# Side-chain swaps in a minibinder against a DUF1902 protein

A lone tryptophan sits on a β-strand of this DUF1902 domain-containing protein, in a site built from both strands and helices. An 88-residue minibinder was modelled against that site and changed one swap at a time, with each trial compared against the incumbent, the best design so far. Every structure and binding outcome here came from computation, and none from experiment.

Target sequence: MKPVQFLLRGYAEHKDGVWQAFCIDLCLAVQGESREEVIRKLHEQTYDYLKDIFEGEDYPYAAQLLARKAPLVQRLKYHYLAYREQVSRLRDVFTFKDAMPLKLA

Starting binder: DDSGDFFHFDFGVEIDSAKVVAVIEFMVNDFKFEDLSEDTLIQFLFILQQVFRSTTDPALRRIVRRLYRIVLRRLREKLRERRRRRRR

Structure prediction before any mutation:
Amino acid sequence: MKPVQFLLRGYAEHKDGVWQAFCIDLCLAVQGESREEVIRKLHEQTYDYLKDIFEGEDYPYAAQLLARKAPLVQRLKYHYLAYREQVSRLRDVFTFKDAMPLKLA
Amino acid sequence: DDSGDFFHFDFGVEIDSAKVVAVIEFMVNDFKFEDLSEDTLIQFLFILQQVFRSTTDPALRRIVRRLYRIVLRRLREKLRERRRRRRR
């Protein structure tokens, strides 16, 4: 039987000498000394969070724990970054090929 | 290059399907189910859809489909209640 794969959205930033990463679907955050470290830490923290709900003692609180959303500013940062990447990819395709229709998500 | 110091990434976390369904079923059968918010019900639908797509076990898919219908019916009821309030 295949496990459920939860798809989570995150972003990272390096500010004032500190790396931070945020999971906007569950309002989780980590800090670290490198890009690779914060990506790994966020993945590990998110995994532990979900395991505590589904395989541990937190199941009575699942509705609250799964419904947590990141602050509006963090959600806007993620969506800006996702939009910026989509625009960048379209510019690359347009430069070498004729325009492809933008797909709305 | 600010794309290296400020970027987004998506990632996956794997949880056992039977455990996920058991927790959702617990919450659907809880006496507070009717009080769950629209946002929570929407999250349940999203999770149930992912579980359905991630398993081929026909018994599990049958349970997930049943739970999906219960949650969706409750969400529709809450949306109708909100419309009646607005129309007065």
């Amino acid at each position: 039987m295949k496990p459920v794969q939860f798809l989570l959205r995150g972003y990272a930033e390096h500010k004032d000498g500190v790396w931070q990463a945020f999971c906007i679907d569950l309002c989780l955050a980590v800090q670290g000394e490198s890009r690779e470290e914060v990506i790994r830490k966020l993945h590990e923290q998110t995994y532990d969070y979900l395991k505590d709900i589904f395989e541990g003692e937190d199941y009575p609180y699942a509705a609250q724990l799964l419904a947590r959303k990141a602050p509006l500013v963090q959600r806007l940062k993620y969506h800006y970054l996702a939009y910026r990447e989509q625009v960048s990819r379209l510019r690359d395709v347009f430069t070498f090929k004729d325009a492809m229709p933008l797909k709305l998500a | 290059d600010d794309s290296g110091d400020f970027f987004h990434f998506d990632f996956g976390v794997e949880i056992d399907s039977a455990k996920v369904v058991a927790v959702i079923e617990f919450m659907v059968n809880d006496f507070k189910f009717e009080d769950l918010s629209e946002d929570t019900l929407i999250q349940f639908l999203f999770i149930l859809q992912q579980v359905f797509r991630s398993t081929t076990d026909p018994a599990l898919r049958r349970i997930v489909r049943r739970l999906y219908r219960i949650v969706l019916r409750r969400l529709r009821e809450k949306l109708r209640e909100r419309r009646r309030r607005r129309r007065r």

In the starting model, binder residues F7, F9, F11, V13 and I15 made backbone hydrogen bonds to target A12, G10, L8, F6 and V4, respectively, forming an antiparallel strand pair. The binder's first helix then ran past target F54 and Y59. All swaps below are in the binder.

## Trial 1: H8P

The H8P variant was predicted to perform far worse than the incumbent. H8, in the binder's strand, had rested against target Y78, L81 and A82 and hydrogen-bonded to E85. With proline, the binder could not be placed reliably. Proline lacks histidine's polar ring and a backbone NH, so it probably suited neither the target helix nor the strand.

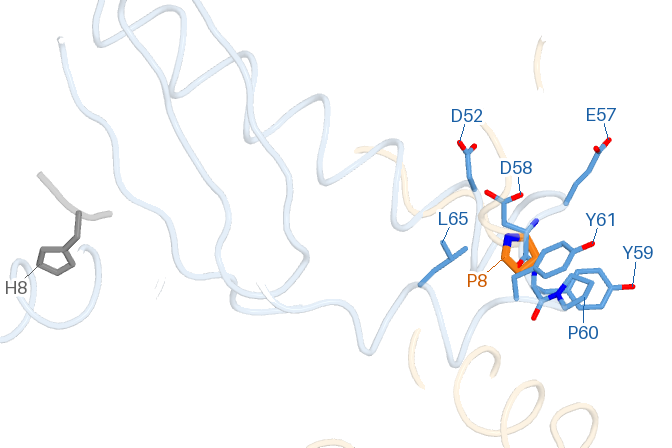
H8P laid onto the earlier pose near target Y59, P60 and Y61, with the old side chain gray, the new one orange and target residues blue. In every panel, a dashed line is a polar contact in that particular model; the discussion ignores those that don't recur across predictions.

## Trial 2: F9G

For F9G, the computed binding call was weaker. F9 had paired with target G10 and set its ring among Y11, A21, I39 and L42. Glycine kept no consistent contact, and the binder adopted another pose. Losing the ring probably emptied a hydrophobic pocket and made the strand floppier.

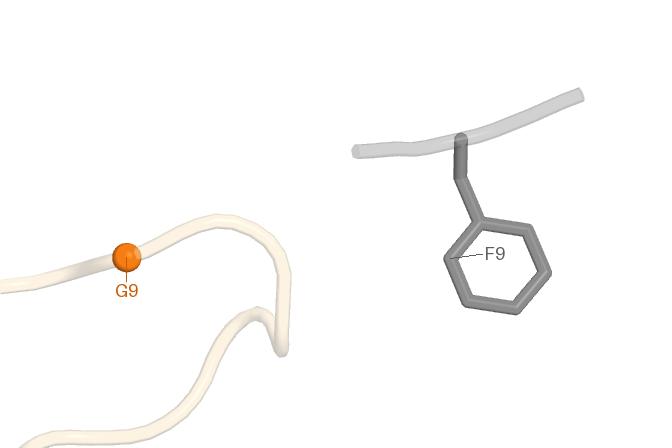
F9G, with the old binder laid onto the new pose and no target residue near enough to draw.

## Trial 3: D5V

With D5V, the binder was expected to hold the target about as firmly, and the incumbent stayed. Loop residue D5 had lain against target H14 and shared a backbone hydrogen bond with it, whereas valine only grazed that area. Binder F6 lost some packing, while binder E14 gained hydrogen bonds to target Q5 and K51, so the changes may have cancelled out.

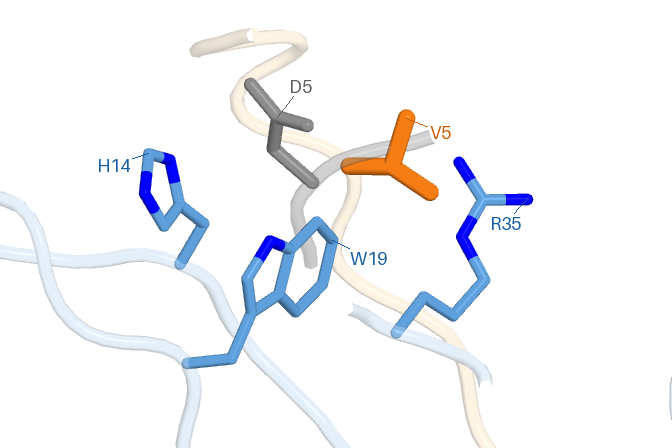
D5V beside target H14, W19 and R35.

## Trial 4: F7M

The predicted outcome for F7M was a loss of affinity. The F7 ring had nestled among target A12, W19, R35 and I39. Methionine kept the backbone pairing and still reached R35 and I39, but lost the packing with A12 and W19. A flexible chain seems a poor substitute for a flat ring beside the tryptophan.

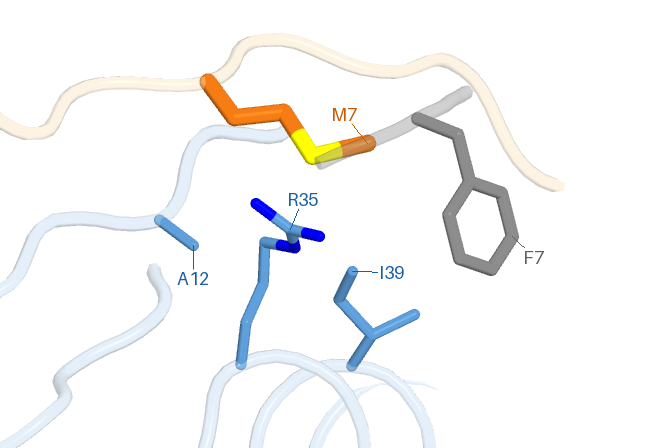
F7M near target A12, R35 and I39, with the old binder laid onto the new pose.

## Trial 5: V13W

The V13W variant's modelled affinity was far lower than the incumbent's. V13 had fitted among target L8, T46, Y47 and L50 while its backbone paired with target F6. Tryptophan left the binding mode uncertain, probably because an indole is too large for that space.

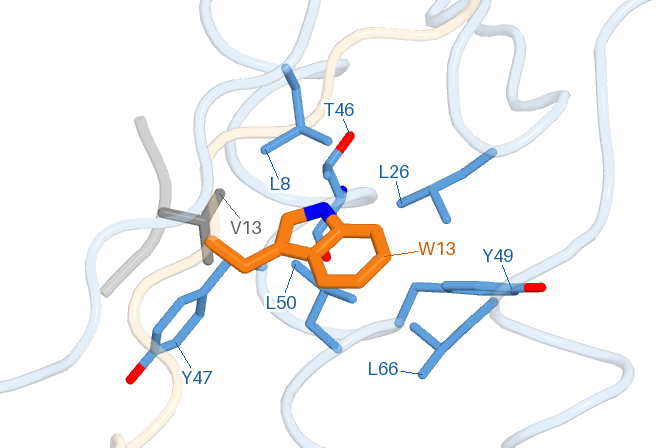
V13W laid onto the earlier pose, among target L8, T46, Y47 and L50.

## Trial 6: V20P

For V20P, predicted binding dropped sharply. V20, in the binder's first helix, had touched target V4, F6 and F54. Proline kept the aromatic partners but lost V4, and binder S17 lost its hydrogen bond to the V4 backbone too. Proline may have distorted the start of the helix.

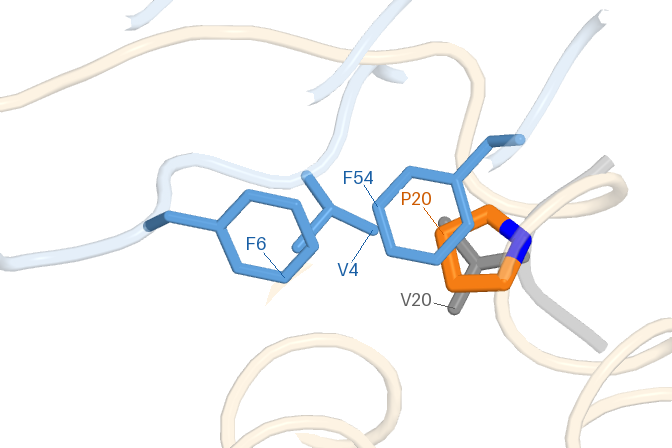
V20P beside target V4, F6 and F54.

## Trial 7: Q43E

The Q43E variant was computed to do much worse against the target. Q43, in the binder's third helix, had only brushed target L66, yet glutamate gave no dependable placement. A charge near a hydrophobic residue could be costly, but so faint a contact does not explain the size of the loss.

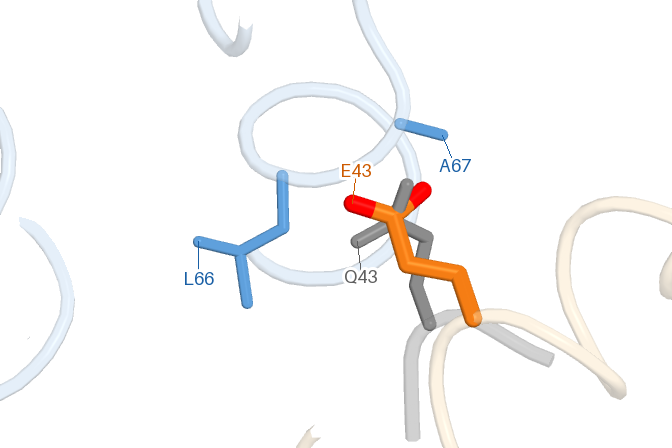
Q43E laid onto the earlier pose, near target L66 and A67.

## Trial 8: S17W

S17W drew a computed call of greatly weakened binding. S17, at the start of the first helix, had sat against target M1 and hydrogen-bonded to the backbone of K2 and V4. The variant had no trustworthy pose. Tryptophan removed the hydroxyl and probably crowded the target's N-terminus.

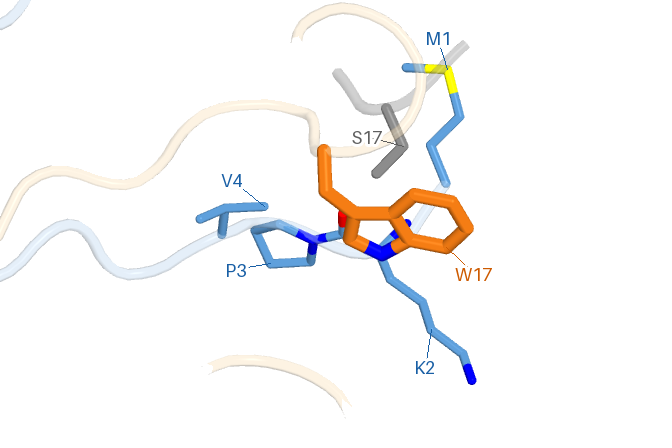
S17W beside target M1, K2, P3 and V4.

## Trial 9: K19Q

With K19Q, the binder was predicted to hold the target far less firmly. K19, also in the first helix, had leaned on target E55, and with glutamine the complex became uncertain. Losing a positive charge beside an acid may have mattered, although no salt bridge had been modelled there.

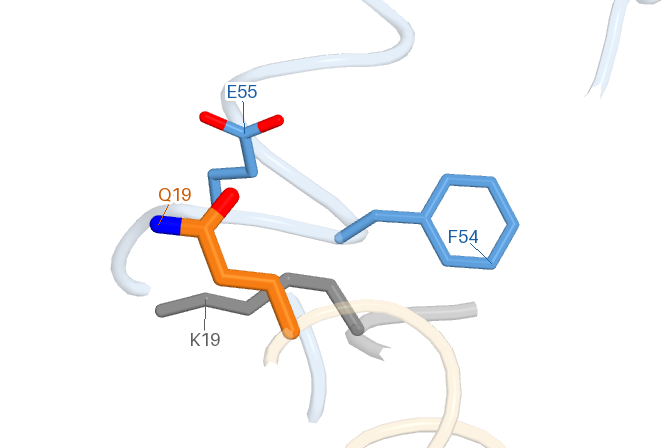
K19Q laid onto the earlier pose, near target F54 and E55.

## Trial 10: F11K

The prediction for F11K was a large loss of affinity. F11, midway along the strand, had paired with target L8 and tucked its ring against L8, C23, L42, H43 and T46. Lysine yielded no reliable arrangement. It presumably filled this largely nonpolar pocket poorly and brought a charge that was hard to bury.

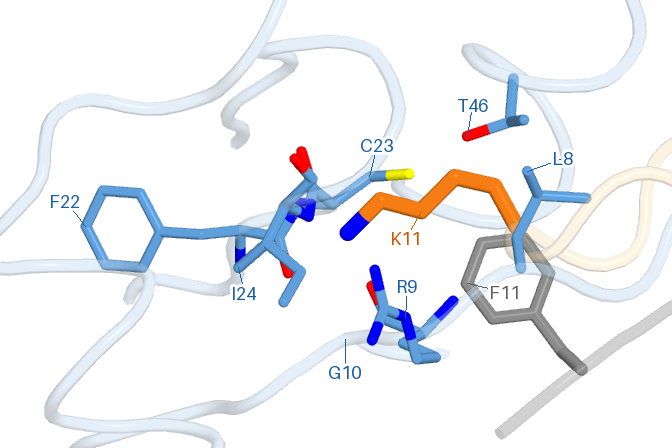
F11K laid onto the earlier pose, near target L8, C23 and T46.

## Trial 11: S54Q

The S54Q variant's predicted affinity was higher, and it became the incumbent. S54, in the third helix, had hardly reached target K2. Glutamine lay against target V4 and Q5 and hydrogen-bonded to the Q5 backbone, suggesting that its extra length let a polar group span the gap. Binder T40 and Q43 also gained hydrogen bonds to the backbone of target A63 and L66, respectively, though binder V20 lost touch with target V4.

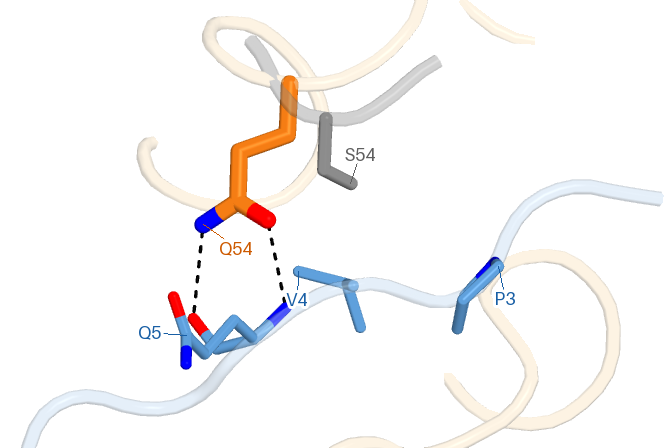
S54Q beside target P3, V4 and Q5.

## Trial 12: G12A

For G12A, predicted binding held roughly steady, and the swap was not kept. Alanine preserved this strand position's backbone hydrogen bond to target H43 and added contact with Q5, while the binder's third helix lost some packing with target L66 and K69. Apparently there was room for a methyl group but little to gain from it.

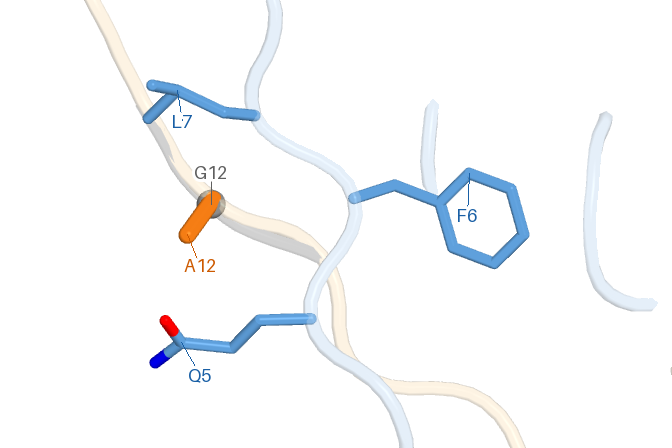
G12A beside target Q5, F6 and L7.

## Trial 13: E14D

The E14D variant was expected to perform far below the incumbent. Strand residue E14 had rested against target P3 and Q5, and aspartate left the binder without a convincing placement. Since the charge was unchanged, shorter reach or aspartate's weaker preference for strands may have been responsible.

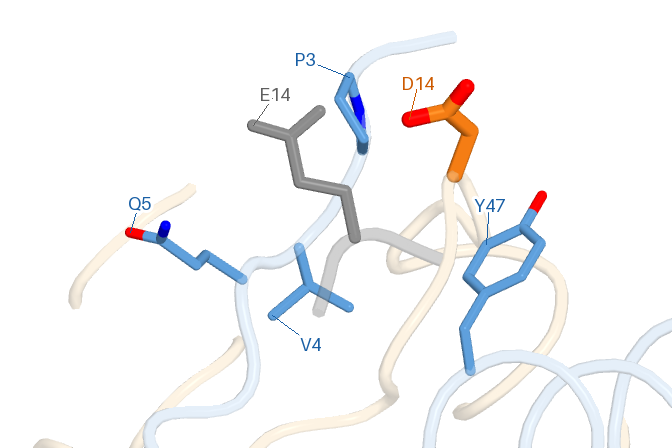
E14D laid onto the earlier pose, near target P3, V4, Q5 and Y47.

## Trial 14: F7Y

For F7Y, the modelled call was much weaker binding. Like methionine, tyrosine kept the backbone pairing and the contacts with target R35 and I39, but lost the packing against A12 and W19. Binder F6 also lost its hold on target K77, Y80 and R84. Aromaticity alone was evidently not enough, and the added hydroxyl may have kept the ring from seating as phenylalanine did.

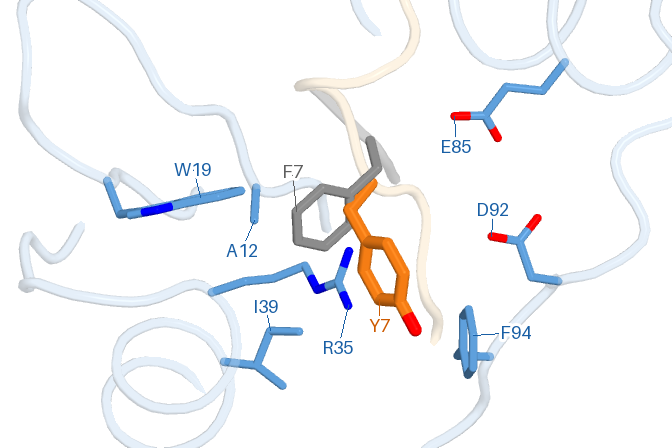
F7Y among target A12, W19, R35 and I39.

## Trial 15: G4I

With G4I, the binder's predicted grip was far looser. G4, in the loop before the strand, had only skimmed target W19 and R35 in the incumbent. Isoleucine found no lasting partner, and the binder docked differently. The old contacts explain little, but the loop may need glycine's flexibility.

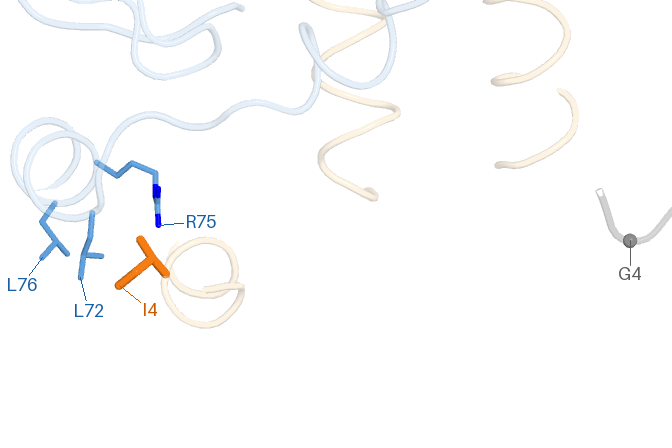
G4I near target L72, R75 and L76, with the old binder laid onto the new pose.

## Trial 16: I15L

The computed outcome for I15L was a large gain of affinity, making this the new incumbent with S54Q retained. At the strand's end, leucine kept isoleucine's backbone pairing with target V4 and its contacts with target F6, L50, K51 and F54, dropping E55. Nearby, binder E14 gained a backbone hydrogen bond to K51, and binder S17 and V20 regained target M1 and V4, respectively, although some mid-strand contacts disappeared. Moving the side-chain branch one carbon outward may have let this corner settle better.

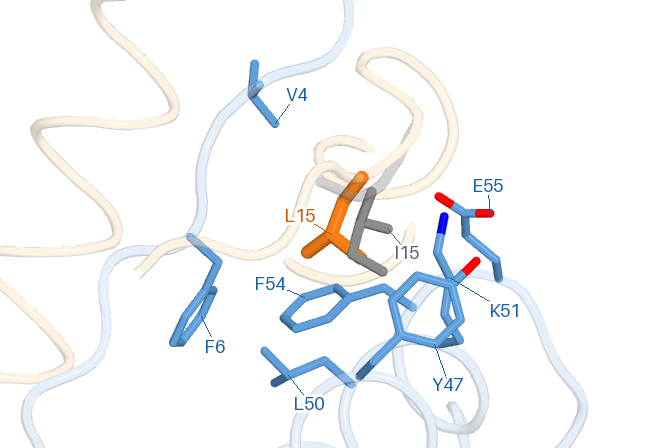
I15L among target V4, F6, L50, K51 and F54.

## Trial 17: I47F

The I47F variant's expected affinity fell far short of the incumbent's. I47, in the third helix, had pressed against target V4 and F6. With phenylalanine, no credible pose emerged, perhaps because the rigid ring overfilled the space between that helix and the target strand.

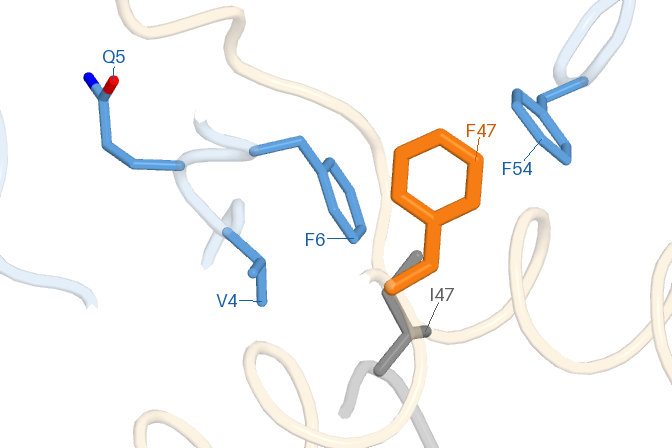
I47F laid onto the earlier pose, near target V4, Q5, F6 and F54.

## Trial 18: F11V

For F11V, predicted binding was far lower. Valine lost the pairing with target L8 and the ring's contacts with L8, L42, H43 and T46, and merely grazed target F6 in a shifted pose. Taken with F11K, this suggests that the pocket needs bulk as well as hydrophobicity.

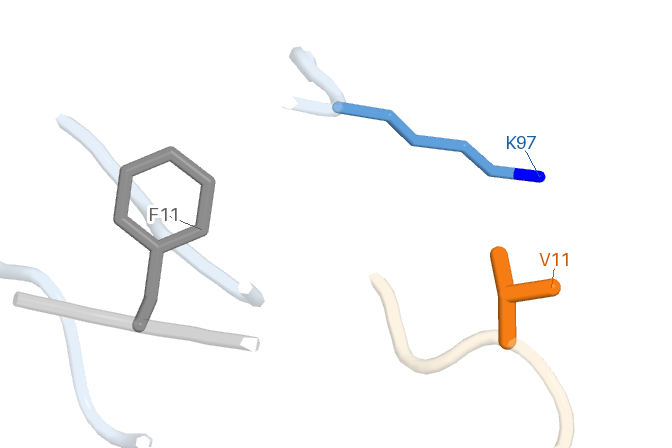
F11V near target K97, with the old binder laid onto the new pose.

## The final design

The best design carried S54Q/I15L. It was predicted to bind far better than the start, with a confidently modelled interface.

Final binder: DDSGDFFHFDFGVELDSAKVVAVIEFMVNDFKFEDLSEDTLIQFLFILQQVFRQTTDPALRRIVRRLYRIVLRRLREKLRERRRRRRR

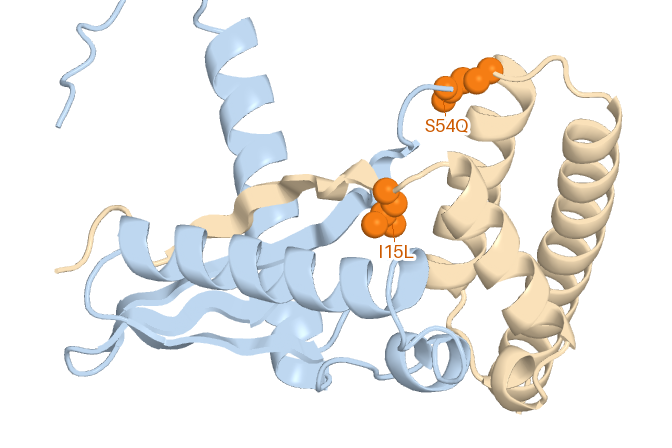
The final complex, with the target pale blue, the binder pale orange and the S54Q/I15L side chains as orange spheres.

In this model, binder Q54 had moved to target M1 and K2, hydrogen-bonding to the K2 backbone. Binder Q43 and Q50 bonded to the backbone of target L7 and Q5, respectively, so the third helix lined the target strand with glutamines.

## What this target wants from a binder

The predictions favor a binder strand paired with target V4 through A12, with closely fitted hydrophobic side chains along one face. That means phenylalanine at binder position 7 beside target W19, at 9 beside I39 and L42, and at 11 beside L8 and T46. It also means a compact valine at 13 and leucine at 15, near target L50 and F54. From the helices, binder V20 and I47 supply moderately sized aliphatic contacts around target V4.

Among polar residues, the models favor keeping binder H8, E14, S17, K19 and Q43, with glutamine at 54 to reach the target's N-terminal backbone. Glycine was preferred at binder position 4, while 5 and 12 each tolerated the swap tried. The changes to avoid are proline at 8 or 20, large aromatics at 13, 17 or 47, and smaller or charged replacements for the strand's pocket-filling rings. Even conservative swaps need checking, since F7Y and E14D both brought large predicted losses.